# Tuning a helical minibinder against a DUF86 protein

How can a small protein grip a surface where leucines and isoleucines sit among arginines, lysines and small polar residues? Covering the greasy side chains is usually rewarding, but covering their polar neighbors strips away water that those groups would rather keep. This is the problem posed by a mostly helical site on a DUF86 domain-containing protein from Candidatus Woesebacteria.

Target sequence: MSPVDIQIITRKAKLIEVDLAILAKNQPKSYKQYLKSATSQLIIERLLERIVGKMIDINYHLLSERCGFVPNNYTQSFTELGKRGIVSEKLANELAKSGGLRNALAHEYDEIDPKKIYESIEMALTQVPKYLKSVLKKIYTSCHG

Starting binder, 94 residues: SAIEELVRDAQRELRRAAKDKPLSKKELQRLFVRLALDMDRLEEANFIAKDIEEALERVREESGADAGDLEFDLEGVDRFIFFIGEILREKAAA

The predicted pose of the binder on its target:
């Protein structure tokens, strides 16, 4: 993987860390409070969309440039990282199975499920930092698969 | 500054969106949140949902509108931008 590719992934990882800090600052105390604030819903939806989008970009970049593999979808982009040892298989599967994180990427024809989005806040705050640590540690290693 | 750039750019984009008809409160909130986050002014734009809600309340109080009747034509956009800028500058100075 070229030095430019390493810089791109490292920059996206830093941007995710910034968004996680803002997400933590805007975490509602309860689902009821989340539903009462249109502004909170909009901020959290957008932050999760940005975080997840950048993770997907990192996944595709790593798999294509390191492994010569182009994932077909959200789920495969994470499970392939696990299969190739870039993140632990446990973490990869948790991220791959998250309906709330996937729902954060919903477009105009898909409805956003506020319950799934709300439940994803704690998931993101706990698991995305682990993903970033693992990706950054493995950024220089060769792909096995 | 990052706050002044956000205020200027948000005013321009919100005025553009309000050009043909007033924005609803939700439309204005959505556009402002997107602009603030997507312009990567995050280091200086340490805002939270309360800051946006406070600016919206100041517009409502100034206009005398009932909460359900609040719309944002060009003047309303300019007043929102003035209040949110004021709030953000006060936070940065503290």
């Amino acid at each position: 993987m070229s030095p430019v590719d390493i810089q791109i992934i490292t920059r996206k990882a830093k941007l995710i860390e910034v968004d996680l800090a803002i997400l933590a600052k805007n975490q509602p105390k309860s689902y009821k409070q989340y539903l009462k604030s249109a502004t909170s819903q909009l901020i959290i939806e957008r932050l999760l969309e940005r975080i997840v989008g950048k993770m997907i970009d990192i996944n595709y970049h790593l798999l294509s440039e390191r492994c010569g593999f182009v994932p077909n979808n959200y789920t495969q982009s994470f499970t392939e990282l696990g299969k190739r040892g870039i993140v632990s298989e446990k973490l990869a599967n948790e991220l791959a199975k998250s309906g709330g994180l996937r729902n954060a990427l919903a477009h105009e024809y898909d409805e956003i499920d506020p319950k799934k989005i709300y439940e994803s806040i704690e998931m993101a705050l706990t698991q995305v930092p682990k993903y970033l640590k693992s990706v950054l540690k493995k950024i220089y290693t060769s792909c096995h698969g | 500054s990052a706050i002044e750039e956000l205020v200027r750019d948000a005013q321009r984009e919100l005025r553009r969106a309000a050009k043909d008809k007033p924005l609803s409160k939700k439309e204005l909130q959505r556009l402002f949140v997107r602009l603030a986050l997507d312009m990567d002014r995050l280091e200086e734009a340490n805002f939270i949902a309360k800051d946006i809600e406070e600016a919206l309340e100041r517009v409502r109080e100034e206009s005398g509108a009932d909460a359900g009747d609040l719309e944002f034509d060009l003047e309303g956009v300019d007043r929102f931008i003035f209040f949110i800028g004021e709030i953000l500058r006060e936070k940065a100075a503290a």

The binder meets the target through its second and third helices. Each round makes substitutions in the running best and is compared with it. All structures and effects here come from computation, not from experiment.

## Round 1

Q: What does I to L at position 87 do?

A: It is predicted to be tolerated, and the running best stays. Neither side chain makes steady target contact from this spot in helix 4. Elsewhere, binder N46 stops packing against target K25, at no evident cost.

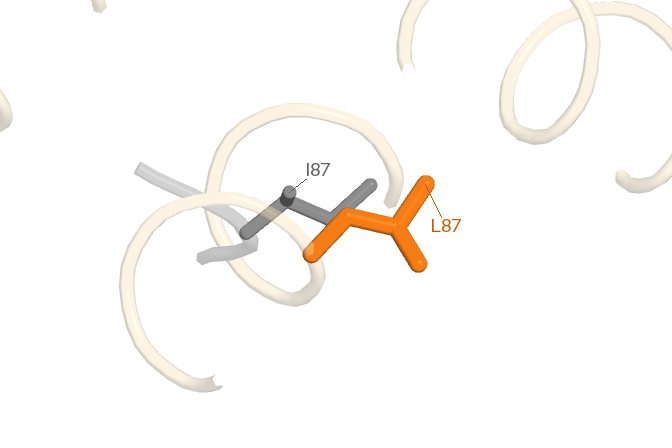
I to L at position 87, with no target residue near enough to draw; close-ups show old side chains in gray, new ones in orange and target residues in blue. In every panel, a dashed line is a polar contact in that particular model; a bond that most other predictions lack is treated as absent in the text.

## Round 2

Q: How does A to R at position 49 fare?

A: It is computed to be strongly unfavorable and is dropped. The alanine, in helix 3, rests on target T39 while its backbone hydrogen-bonds to target N26. The arginine variant cannot be placed with confidence, but a long, charged side chain plausibly overfills a spot suited to a methyl group.

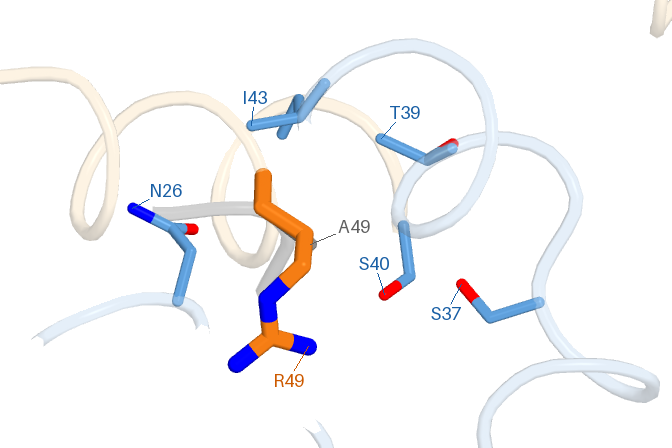
A to R at position 49, with target N26, T39, S40 and I43.

## Round 3

Q: What about D to W at position 38?

A: Predicted affinity is lower, so the aspartate stays. From helix 2 it forms salt bridges with target R46 and R50. Tryptophan removes that charge and adds bulk; with no reliable binding pose, either could be responsible.

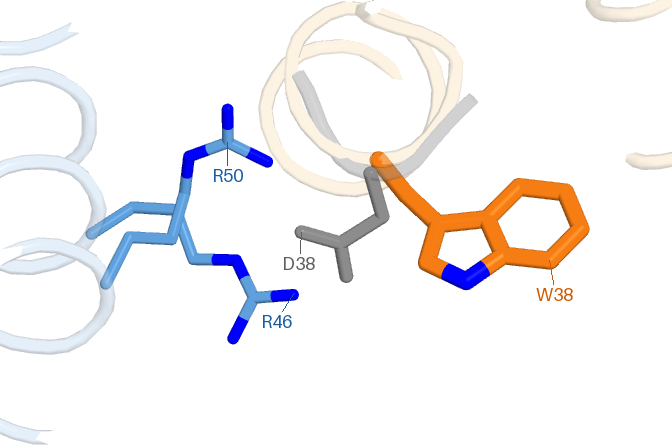
D to W at position 38, with target R46 and R50.

## Round 4

Q: What follows from Q to I at position 29?

A: The variant outperforms in silico and becomes the running best. In helix 2, glutamine's hydrogen bond to target T39 gives way to isoleucine packing against T39 and L42. Binder V33 also trades contact with target L42 for R46. Nonpolar cover seems to be worth more here than the hydrogen bond.

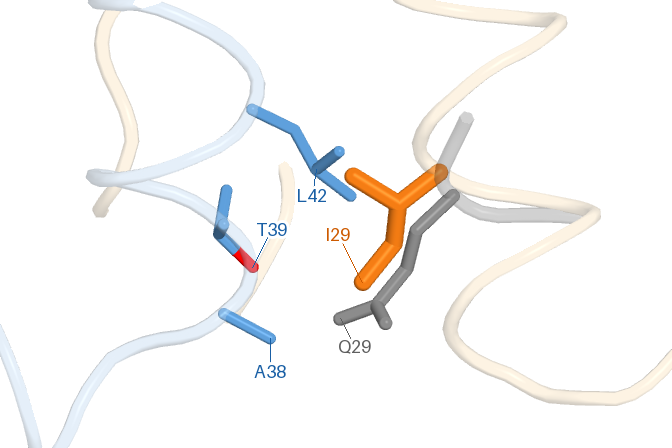
Q to I at position 29, with target A38, T39 and L42.

## Round 5

Q: How does S compare when substituted for L at position 37?

A: L to S is computed to be unfavorable and is set aside. This helix 2 leucine lies against target I22, R46, L47 and R50. Serine keeps the arginine contacts and adds a hydrogen bond to R46, but no longer reaches I22 or L47. Elsewhere, binder F47 gains a backbone hydrogen bond to target N26, and binder D38 loses its salt bridge to target R50. In this background, the new bonds apparently fall short of the losses.

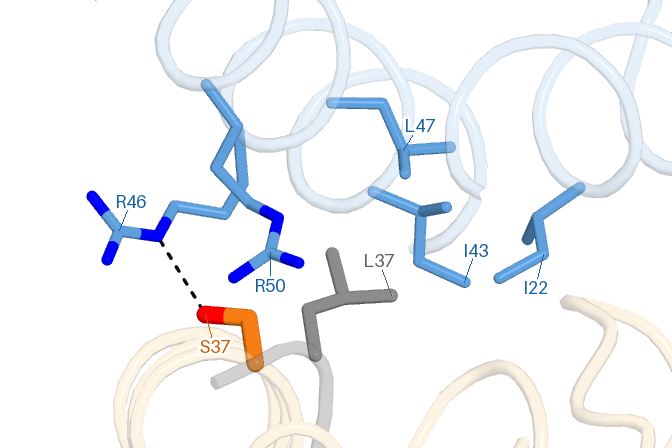
L to S at position 37, with target I22, R46, L47 and R50.

## Round 6

Q: What happens with V to E at position 33 and E to V at position 53?

A: The pair is predicted to be severely damaging and is discarded. Binder V33 packs against target I43 and R46, while binder E53 hydrogen-bonds to target S37 and touches T39. Burying a carboxylate beside I43 could be costly, but the variant's placement is uncertain and neither substitution is tested alone.

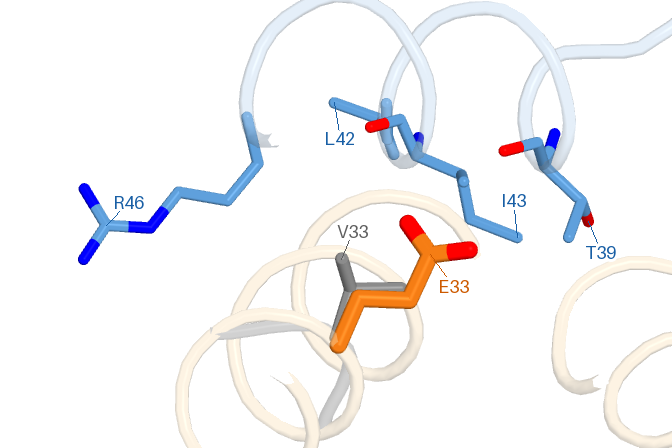
V to E at position 33, laid onto the earlier pose, with target T39, L42, I43 and R46.

## Round 7

Q: How do R to Q at position 34 and L to Y at position 37 work together?

A: They underperform in silico, and neither is kept. Glutamine removes a like-charge pairing with target R46, but also the packing that binder R34 provides there. Tyrosine trades target I22 for I43 while retaining R46, L47 and R50. Whatever relief the charge change brings, it does not carry the pair.

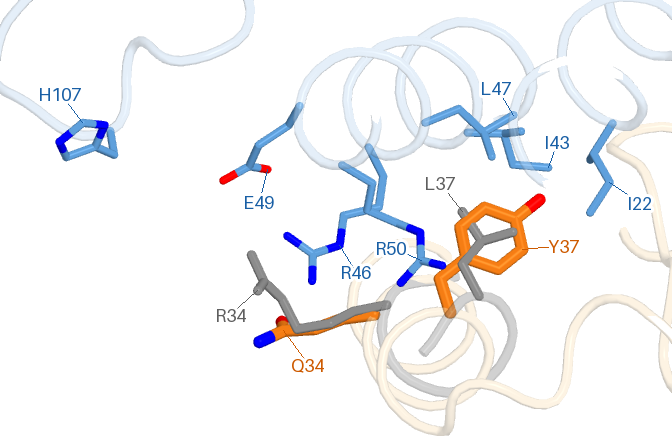
L to Y at position 37 and R to Q at position 34, with target I22, I43, R46, L47 and R50.

## Round 8

Q: And L to Y at position 37 with I to S at position 48?

A: Predicted affinity falls, leaving the running best unchanged. Tyrosine makes the same contacts as before. In helix 3, isoleucine's packing against target K25 and N26 dwindles to serine grazing N26 and I43, and binder D38 loses its salt bridge to target R50. Tyrosine is common to both setbacks, though never isolated.

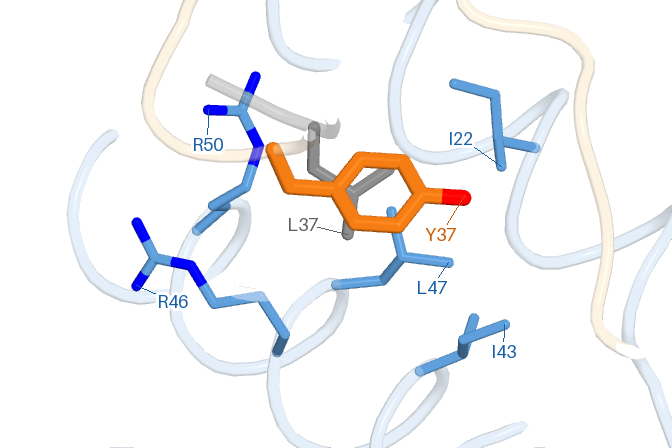
L to Y at position 37, with target I22, I43, R46, L47 and R50.

## Round 9

Q: What comes of A to L at position 45 and E to D at position 53?

A: These helix 3 substitutions are predicted to be advantageous, and both carry forward. The shorter acid hydrogen-bonds to target T39 instead of S37 and still packs against T39. Position 45 has no steady target contact either way. Aspartate may position its carboxylate better, or leucine may stabilize the binder; the credit cannot be divided.

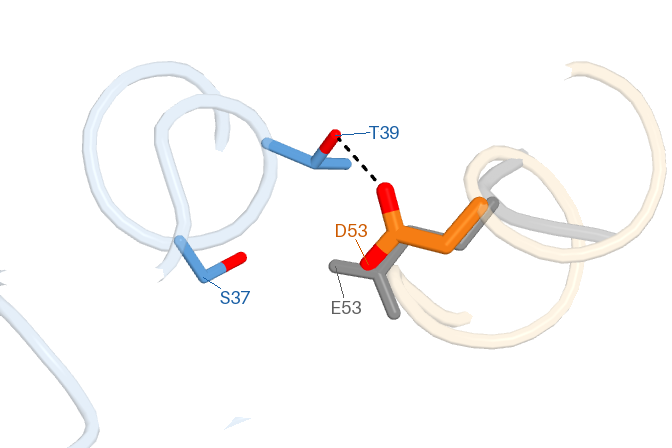
E to D at position 53, with target S37 and T39.

## Round 10

Q: What is the effect of I to G at position 29, E to K at position 43, I to L at position 48 and I to V at position 52?

A: The set is computed to be highly unfavorable and is dropped. Beforehand, binder I29 covers target T39 and L42, binder I48 meets target N26, and binder I52 meets target T39. Binder E43 only brushes the region around target K25. No trustworthy pose emerges afterward. Glycine's missing side chain and a lysine near K25 are both plausible liabilities.

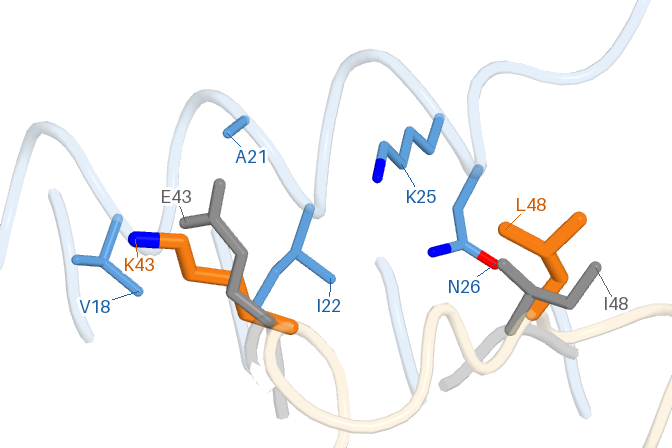
I to L at position 48 and E to K at position 43, with target I22, K25 and N26.

## Round 11

Q: What about L to S at position 37, I to V at position 52, G to E at position 68 and A to Q at position 94?

A: Predicted affinity is higher, and all four join the running best. Serine again hydrogen-bonds to target R46 and gives up L47, with the same gain at binder F47 and loss at D38. Valine still packs against target T39, while loop positions 68 and 94 make no steady contact. The contacts do not explain the reversal from round 5, although the leucine being replaced no longer packs against target I22 and may have less to lose.

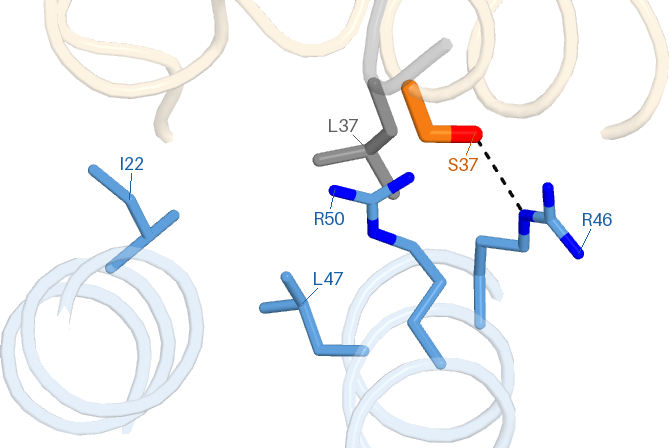
L to S at position 37, with target I22, R46, L47 and R50.

## Round 12

Q: What does N to A at position 46 do?

A: It is computed to be favorable and is carried forward. Asparagine's hydrogen bond to target K25 is replaced by alanine packing against target I43, and the binder shifts. Binder K26 and V33 now meet target L42, and binder I29 reaches target A38. Salt bridges from binder D38 and D40 to target R46 and R50, respectively, disappear. The small side chain seems to allow a nonpolar fit that outweighs them.

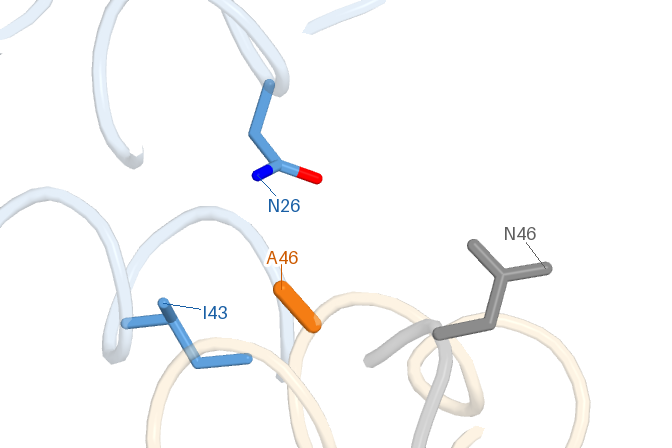
N to A at position 46, with the old binder laid onto the new pose and target N26 and I43 drawn.

## Round 13

Q: How does V to S at position 52 turn out?

A: Predicted affinity drops sharply, so valine stays. Serine still touches target T39 and even hydrogen-bonds to it, but binder K26 and I29 lose their contacts with target L42 and A38, respectively. A branched nonpolar side chain probably supports this arrangement better than a hydroxyl does.

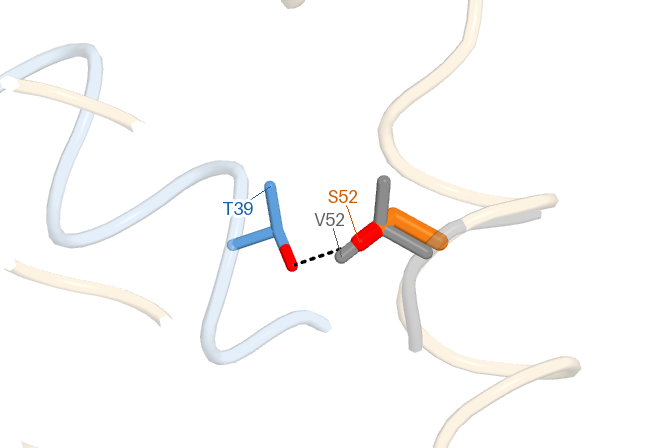
V to S at position 52, with target T39.

## Round 14

Q: What follows from I to R at position 29, R to M at position 30, L to F at position 42 and L to S at position 56?

A: The variant underperforms badly in silico and is discarded. Methionine settles against target L42 and E108, and phenylalanine spreads from L47 onto I22, I43 and R46 while leaving R50. However, arginine loses isoleucine's contact with target T39, and serine loses leucine's faint one. Binder K26 and S37 also lose packing. Uncovering T39 may contribute, but no single cause is established.

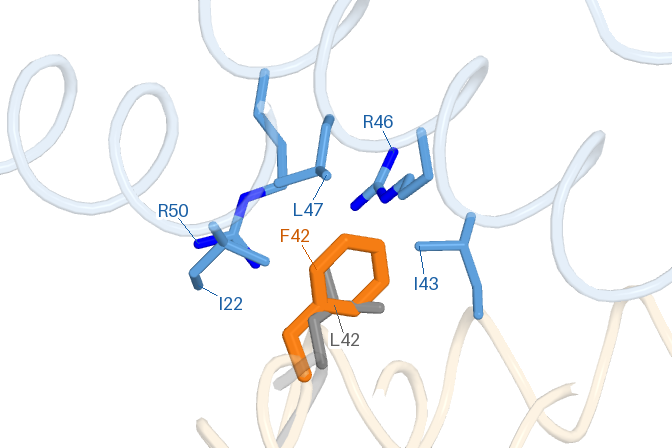
L to F at position 42, with target I22, I43, R46, L47 and R50.

## Round 15

Q: What about K to D at position 26, I to Q at position 29, A to V at position 65 and E to R at position 71?

A: They are predicted to be tolerated without clear benefit, so the running best holds. Aspartate loses contact with target L42, glutamine exchanges packing for a hydrogen bond to target T39, and the two loop positions make no steady contact. New packing of binder L42 on target I43 and binder A49 on target S40 may compensate. Isoleucine at 29 thus appears helpful but not indispensable.

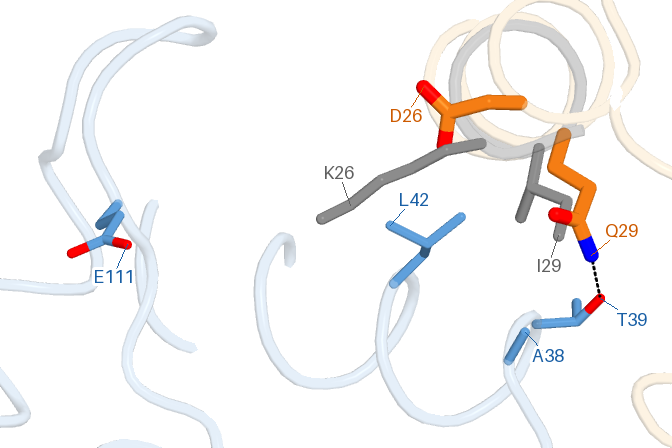
I to Q at position 29 and K to D at position 26, with target A38, T39 and L42.

## Round 16

Q: What does I to M at position 81 do?

A: Predicted affinity is essentially unchanged, and the substitution is not kept. Neither residue steadily contacts the target from helix 4. Binder S37 loses its backbone hydrogen bond to target R50 without apparent penalty.

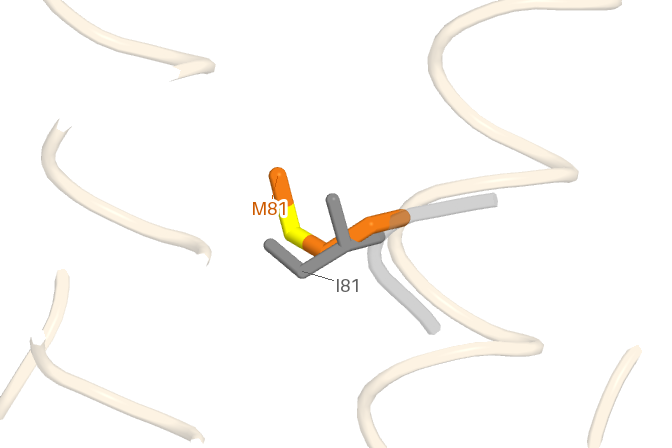
I to M at position 81, with no target residue near enough to draw.

## What this target wants

The best design comes from round 12 and combines the substitutions of rounds 4, 9, 11 and 12. It far outperforms the start in silico, with a confidently modelled interface.

Final binder: SAIEELVRDAQRELRRAAKDKPLSKKELIRLFVRLASDMDRLEELAFIAKDVDEALERVREESGADAEDLEFDLEGVDRFIFFIGEILREKAAQ

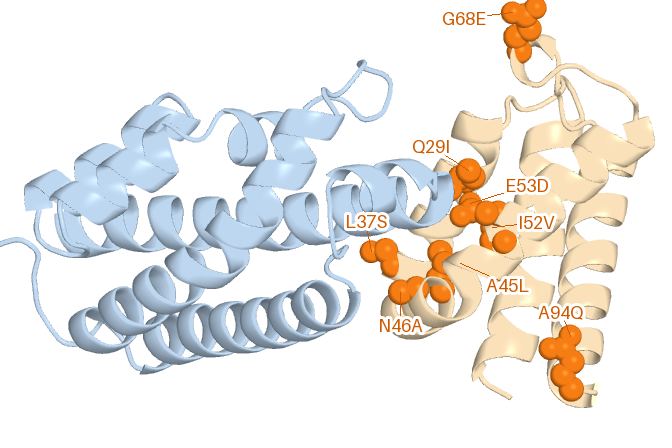
The final complex, with the target pale blue, the binder pale orange and side chains that differ from the start as orange spheres.

The predictions favor compact nonpolar cover for target T39, L42 and I43. On the binder, that means branched side chains at 29, 33 and 52 and alanines at 46 and 49, joined in the final model by L45 against target I43.

Polar contacts complete the modelled interface. Binder D53 hydrogen-bonds to target S37 and T39, binder E43 pairs with target K25, and binder S37 hydrogen-bonds to target R46 and R50. That serine is favored only in combination with other substitutions.

The predictions argue most clearly against arginine at binder position 49, serine at 52 and tryptophan at 38. Glutamate at 33, glycine or arginine at 29 and tyrosine at 37 are suspect, though tested only in combinations. Where single substitutions trade a hydrogen bond for nonpolar packing, the predictions favor the packing.